A binder at this site had to pair with an exposed β-strand edge while also fitting against a neighbouring helix, where leucines lay among charged side chains. The surface belonged to the monooxygenase YdhR from Pseudomonadota, and the binder was an 83-residue miniprotein. Every structure and binding outcome described here came from computation, not experiment.

Target sequence: MTFALLQVDFPFSGPWGQGLEGISHDLAADIASEPGLRWKIWTECQDQRVAGGLYLFESHAFAEKYLLKHSKRLADFGVQDLRAIIFDVNDALTAMTRGPI

Starting binder: MKEITEEEVLELYRKAAEIRVYYFKEEGQLAFALPGVDPEEGKYYLAFLFKDDRFALVPVDTDNLTKEEIRKLMREAAEEMKR

Folding the sequences together gives this model.
């Protein structure tokens, strides 16, 4: 059994920081209850106008289903184009560096 | 062009080196670019998701298509699915 890390990024025009928190509050609550999700790190880079996230899923299947299901929803938040990669996680090395798995 | 199931799309996600998602606001439709599904070169794939939740798989010769080129292919696939 191997955790999957979903890495997502997309062009984004803002808002940033607390502004992003405001428009994303309900989405974040919904994501928190996503099947198989252990955690999400929300990422933003204002200088490059890129937002995204890193998601730890209990399996590749959970990550794949999430990405398909929620690609349909992301348009409501102004996301038009995104990139995603689903990685295996090296459990032993991650544990040595105190990754939260 | 081939009509595929959601499950077949998820299997392609597993094989792809990355997944690029394009949203076409006017059409209300998505395209998934799936490079690396065939590691032996020469084939790249687009998967289209239409408003009626049907999927089409379209092989392409490059993974370097513009969004407008993808829209054209999406419209062609939509017409084929009406037949």
């Amino acid at each position: 059994m191997t955790f999957a890390l979903l890495q997502v990024d997309f062009p984004f025009s803002g808002p940033w920081g607390q502004g992003l928190e405001g428009i994303s509050h309900d989405l974040a609550a919904d994501i928190a209850s996503e099947p198989g999700l252990r955690w999400k790190i929300w990422t933003e880079c204002q200088d490059q106008r890129v937002a995204g996230g890193l998601y730890l899923f209990e399996s590749h299947a959970f990550a794949e289903k999430y990405l398909l299901k929620h690609s349909k929803r992301l348009a409501d938040f102004g996301v038009q184009d995104l990139r995603a990669i689903i990685f295996d996680v090296n459990d032993a090395l991650t544990a040595m560096t105190r990754g939260p798995i | 062009m081939k009509e595929i199931t959601e499950e077949e799309v998820l299997e392609l996600y597993r094989k792809a080196a990355e997944i690029r998602v394009y949203y076409f606001k006017e059409e209300g439709q998505l395209a998934f670019a799936l490079p690396g599904v065939d590691p032996e070169e020469g084939k790249y794939y687009l998967a289209f998701l239409f408003k009626d939740d049907r999927f089409a798989l379209v092989p392409v010769d490059t993974d370097n298509l513009t969004k407008e080129e993808i829209r054209k292919l999406m419209r062609e696939a939509a017409e084929e699915m009406k037949r």

In the starting model, the binder's first strand paired with the target's strand, while its first helix and the face of its sheet met the target's helix. Each mutant was made from, and compared with, the parent sequence, meaning the best design up to that point.

## Mutant 1: F50L

Binder Phe50, in the third strand, had no lasting contact with the target. With F50L present, the binder's predicted hold stayed about the same. Leucine made no stable contact either, and the change was not kept.

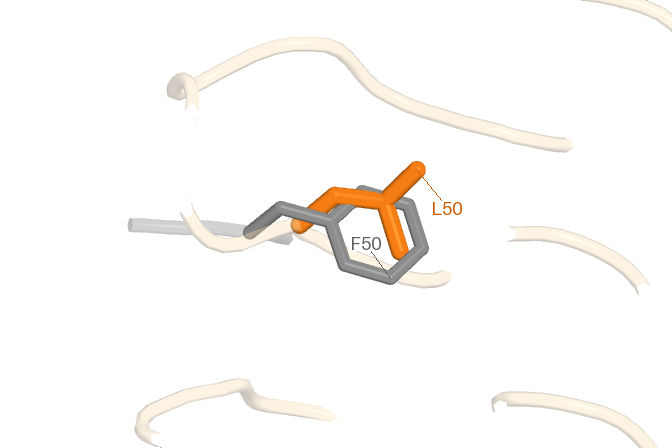
F50L, with the old side chain gray and the new one orange; target residues, blue in other close-ups, were too distant to draw. In every panel, a dashed line is a polar contact in that particular model; the description keeps to bonds found in a majority of the models.

## Mutant 2: I19K

Binder Ile19, in the first strand, rested against target Leu67 and formed a backbone hydrogen bond with target Ala84. I19K was a large predicted regression from the parent sequence and was discarded. The mutant could not be placed reliably on the target, plausibly because burying a charge beside leucine means stripping away its water without compensation.

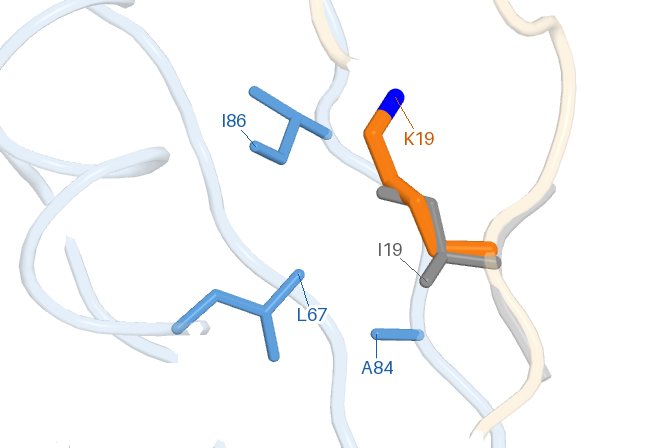
I19K beside target Leu67, Ala84 and Ile86.

## Mutant 3: E6S, L10D, F32D

Binder Glu6 and Leu10 in the first helix and Phe32 in the second strand all touched target Leu68, with Leu10 also reaching target Glu64 and Lys65. When E6S, L10D and F32D were examined together, predicted binding was greatly diminished, and they were dropped. No dependable bound arrangement emerged. Two new carboxylates around a leucine were a likely cause, although no single change could be blamed.

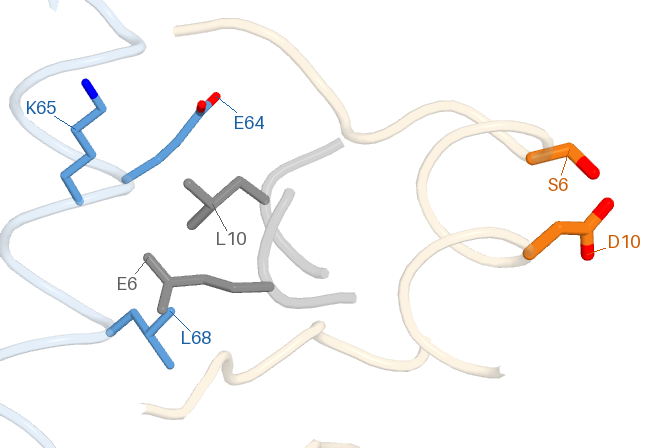
L10D and E6S with target Glu64, Lys65 and Leu68.

## Mutant 4: K25P

Binder Lys25 lay in the loop after the first strand, without a regular target partner. Once K25P was present, the modelled hold tightened, and this mutant became the parent sequence. Proline added no stable contact, while binder Tyr13 lost touch with target Leu68 and binder Tyr23 lost its backbone bond to target Gln80. The contacts did not explain the gain, though proline may have stiffened the loop.

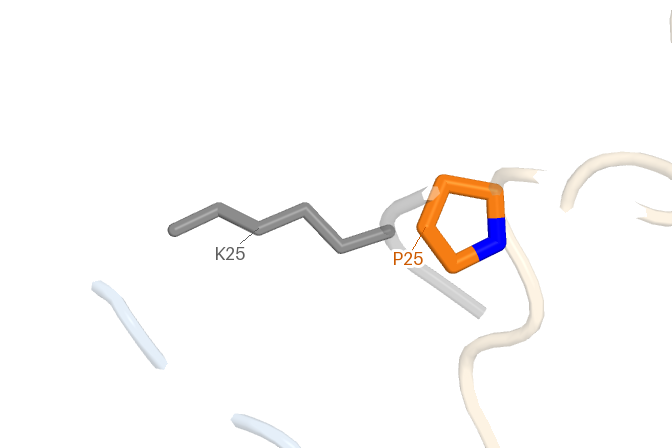
K25P, with no target residue near enough to draw.

## Mutant 5: E6K, R14Q, E18N

Binder Glu6 touched target Leu68, binder Arg14 on the same helix formed a salt bridge with target Glu64, and binder Glu18 in the first strand lay against target Arg83 and Ile85. E6K, R14Q and E18N together marked a steep predicted decline from the parent sequence and were rejected. The binder's placement became uncertain. Losing the salt bridge may have contributed, but that change was never tested alone.

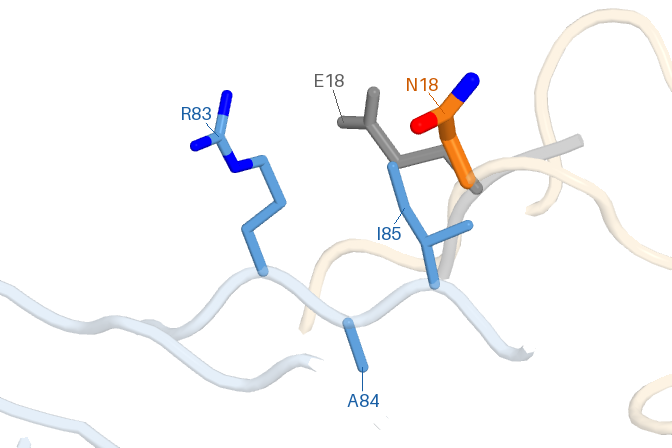
E18N with target Arg83, Ala84 and Ile85.

## Mutant 6: L30K

Binder Leu30, in the second strand, leaned on target Ser71 and Lys72. When L30K was examined, computed binding was diminished, so leucine stayed. Lysine formed a salt bridge with target Asp76, and binder Tyr23 regained its backbone bond to target Gln80. An ion pair competing with water probably could not repay the lost packing.

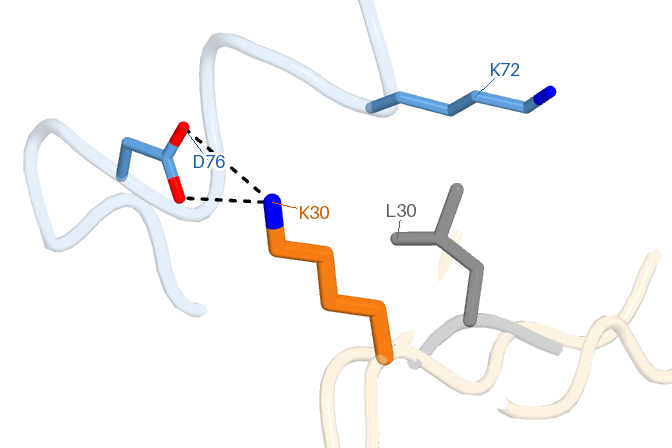
L30K with target Lys72 and Asp76.

## Mutant 7: Y23F

Binder Tyr23, in the first strand, hydrogen-bonded to the backbone of target Ser71 and touched target Ser71, Ala75, Val79, Gln80 and Asp81. With Y23F in place, the predicted hold loosened, and tyrosine was retained. Phenylalanine additionally reached target Leu74 and Leu82 and restored the backbone bond to target Gln80, but lacked the hydroxyl for Ser71. That loss may have mattered, although contacts also shifted elsewhere, with binder Leu10 leaving target Lys65.

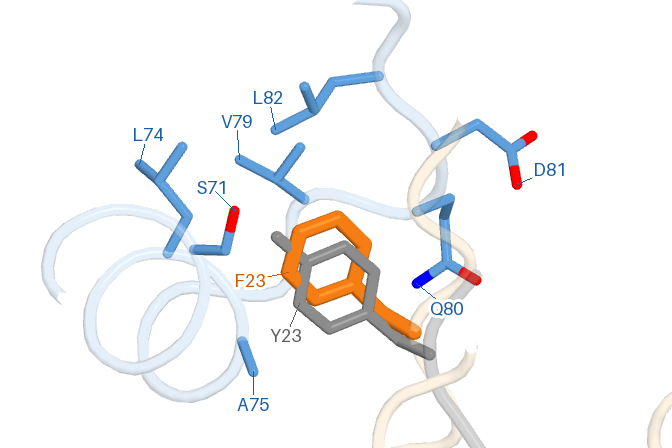
Y23F among target Ser71, Leu74, Ala75 and Val79 through Leu82.

## Mutant 8: Y13F

Binder Tyr13, in the first helix, sat against target Glu64 and Leu67. Y13F was a predicted improvement on the parent sequence and was carried forward alongside K25P. Phenylalanine kept both contacts and added target Leu68, while binder Tyr23 gained target Leu74 and its backbone bond to target Gln80. A ring without a hydroxyl probably suited the two leucines better. The same substitution had thus given opposite outcomes in two different surroundings.

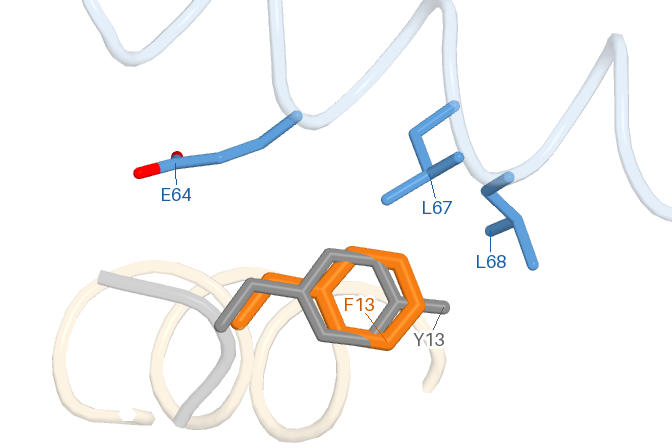
Y13F with target Glu64, Leu67 and Leu68.

## Mutant 9: L10A, E18L, R20V

Binder Leu10 covered target Glu64, Lys65 and Leu68. In the binder's first strand, Glu18 met target Arg83 and Ile85, and Arg20 grazed target Leu82. Examined together, L10A, E18L and R20V sharply diminished predicted binding and were set aside. Of those target partners, alanine kept only Glu64, leucine kept only Ile85, and valine still just brushed Leu82. Uncovering target Leu68 was one plausible cost, which a new salt bridge from binder Glu6 to target Lys72 apparently did not offset.

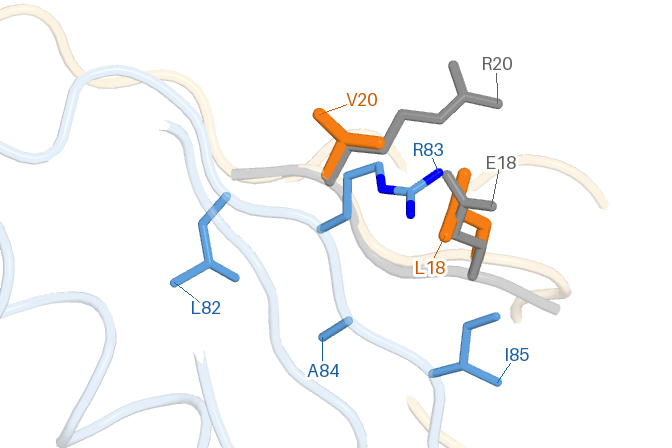
E18L and R20V alongside target Leu82 through Ile85.

## Mutant 10: Q29M

Binder Gln29, in the second strand, had no consistent target contact. With Q29M present, the expected hold was essentially unchanged, and the parent sequence stood. Methionine likewise found no partner, which probably explained the indifference.

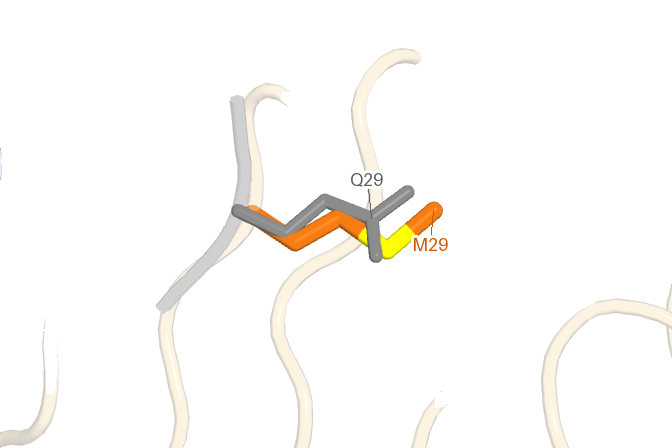
Q29M, with no target residue within drawing range.

## Mutant 11: P35I, D38Q, P39L

Binder Pro35 in the second strand, and Asp38 and Pro39 in the following loop, made no sustained contact with the target. P35I, D38Q and P39L together were a computed improvement on the parent sequence, and all were adopted. None of the new residues engaged the target steadily, but binder Pro25 now touched target Gln80, and binder Lys67 formed a salt bridge with target Asp81. The set may have acted indirectly by adjusting the fold. Binder Tyr23 lost some packing and its bond to target Ser71, suggesting that this bond was not indispensable.

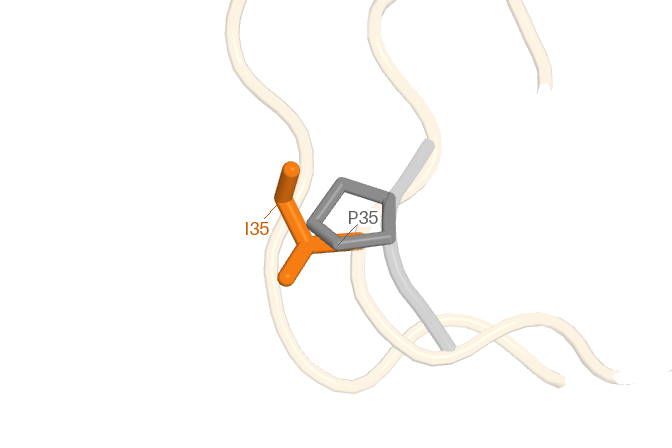
P35I, with no target residue close enough to appear.

## Mutant 12: L10F

Binder Leu10 still lay across target Glu64, Lys65 and Leu68. On examination, L10F diminished modelled binding and was not kept. Phenylalanine touched the same residues and binder Asp53 gained a salt bridge with target Lys72, but binder Phe13 lost target Leu68. The larger ring may have crowded its neighbour on the helix.

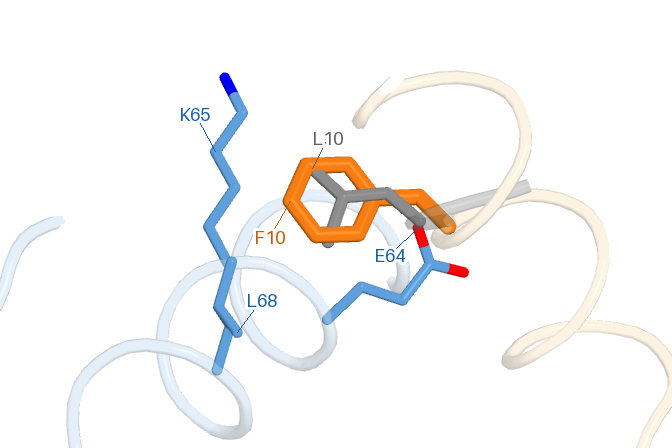
L10F with target Glu64, Lys65 and Leu68.

## Mutant 13: F13M, I19M, F32K

Binder Phe13 touched target Glu64, Leu67 and Leu68, with binder Ile19 sharing Leu67 and binder Phe32 sharing Leu68. With F13M, I19M and F32K present, the predicted hold loosened drastically, and the set was discarded. No trustworthy complex was obtained. Two flexible chains and a charge may have disrupted the nonpolar cluster, though their separate effects were unknown.

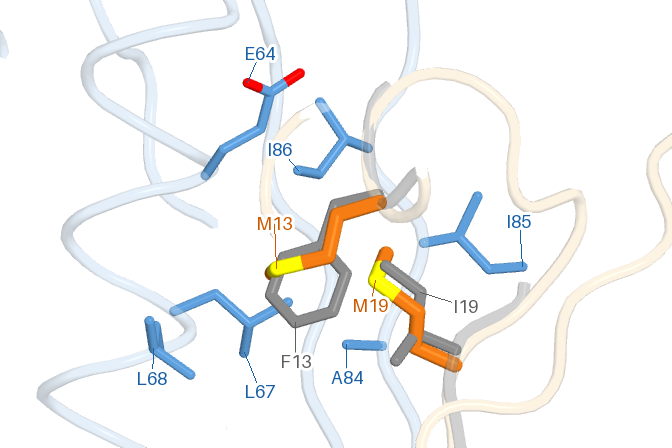
I19M and F13M with target Glu64, Leu67, Leu68 and Ala84 through Ile86.

## Mutant 14: L10K, R14Y, I19F

Binder Leu10 helped cover target Leu68, binder Arg14 paired with target Glu64, and binder Ile19 met target Leu67 and Ala84. L10K, R14Y and I19F were a severe predicted regression from the parent sequence and went no further. The bound position was too uncertain to reveal contacts. Added charge, a lost salt bridge and extra bulk were all possible causes.

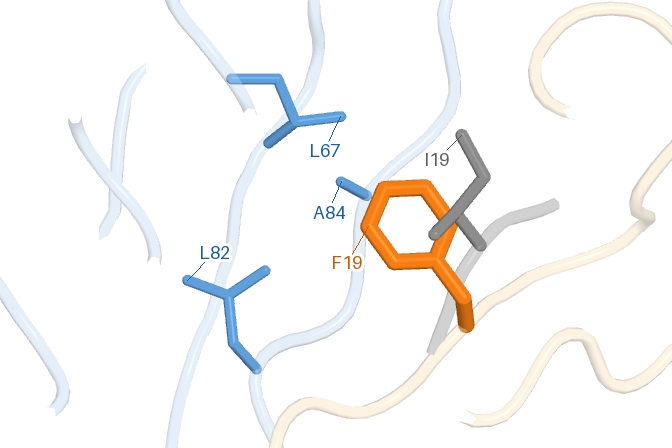
I19F with target Leu67, Leu82 and Ala84.

## Mutant 15: F50L, D61P, T66S

Binder Phe50 and the binder's loop residues Asp61 and Thr66 all lacked stable target contacts. When F50L, D61P and T66S were examined, predicted binding was largely unaffected, and the parent sequence remained. The new residues also stayed out of the interface. Binder Tyr23 regained target Ser71 and Leu74 while binder Pro25 and Leu30 lost their packing, shifts that may have cancelled out.

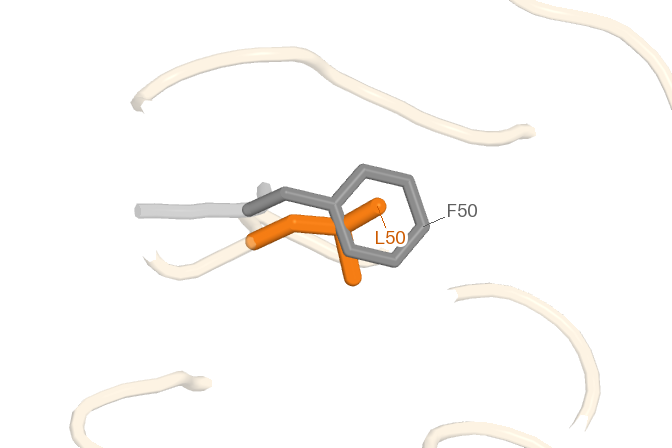
F50L, with the target too far away to draw.

## Mutant 16: I19E

Binder Ile19 still pressed on target Leu67 and bonded through its backbone to target Ala84. With I19E present, the computed hold loosened greatly, so isoleucine stayed. Glutamate preserved both contacts, a reminder that touching need not be favorable. As with lysine earlier, the likely cost was placing a charge in nonpolar surroundings.

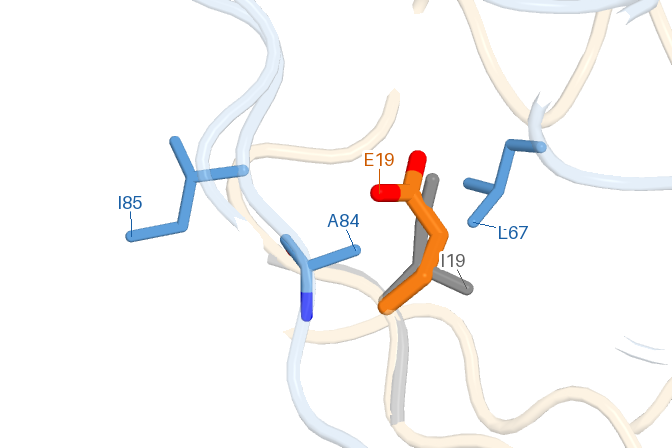
I19E with target Leu67, Ala84 and Ile85.

## Mutant 17: V21Y

Binder Val21, in the first strand, nestled against target Ser71 and Leu82 and shared a backbone bond with the latter. V21Y was a major predicted step down from the parent sequence and was rejected. Tyrosine kept those contacts, reached target Leu74, Val79 and Gln80, and hydrogen-bonded to the backbones of target Ala75 and Val79. These gains did not explain the decline, but accommodating so large a ring may have introduced strain.

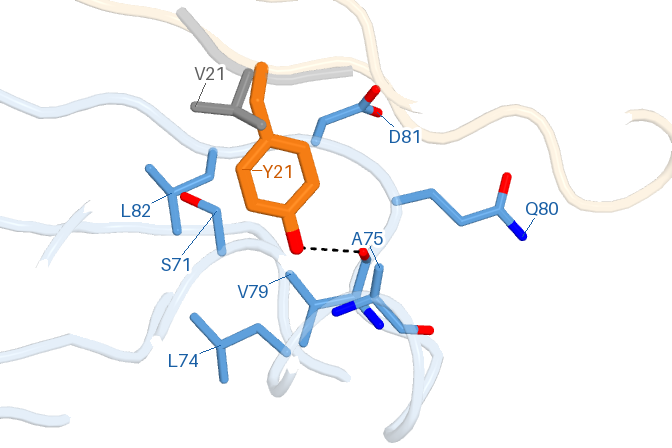
V21Y among target Ser71, Leu74, Ala75 and Val79 through Leu82.

## The resulting design

The best design overall was mutant 11, carrying Y13F, K25P, P35I, D38Q and P39L. It was predicted to bind far better than the starting design, with a confidently modelled interface.

Final binder: MKEITEEEVLELFRKAAEIRVYYFPEEGQLAFALIGVQLEEGKYYLAFLFKDDRFALVPVDTDNLTKEEIRKLMREAAEEMKR

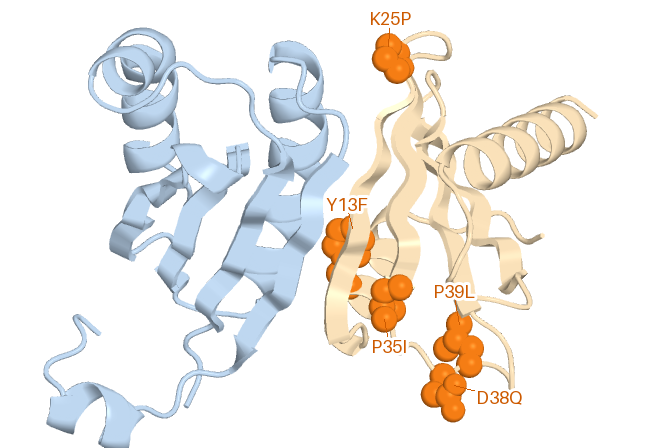
The whole final complex, with the target pale blue, the binder pale orange and side chains that differed from the start as orange spheres.

The predictions favored a binder whose Ile19, Val21 and Tyr23 paired through their backbones with target Ala84, Leu82 and Gln80. Compact, branched, nonpolar side chains suited binder positions 19 and 21, and tyrosine outperformed phenylalanine at 23. Target Leu67 and Leu68 were best served by a nonpolar cover, with leucine at binder position 10 and phenylalanine at 13, accompanied by binder Phe32 and Phe55. Binder Leu30 extended that cover to target Ser71 and Lys72. Salt bridges from binder Arg14 to target Glu64 and binder Lys67 to target Asp81 flanked the interface, though neither was tested alone. Proline at binder position 25 and the combined changes at 35, 38 and 39 were also favored.

The predictions argued against either charge at binder position 19, lysine at 30, and aromatic bulk at 10 or 21, even where these preserved or added contacts. Charges at binder positions 10 and 32 also looked best avoided, although they were tried only alongside other changes.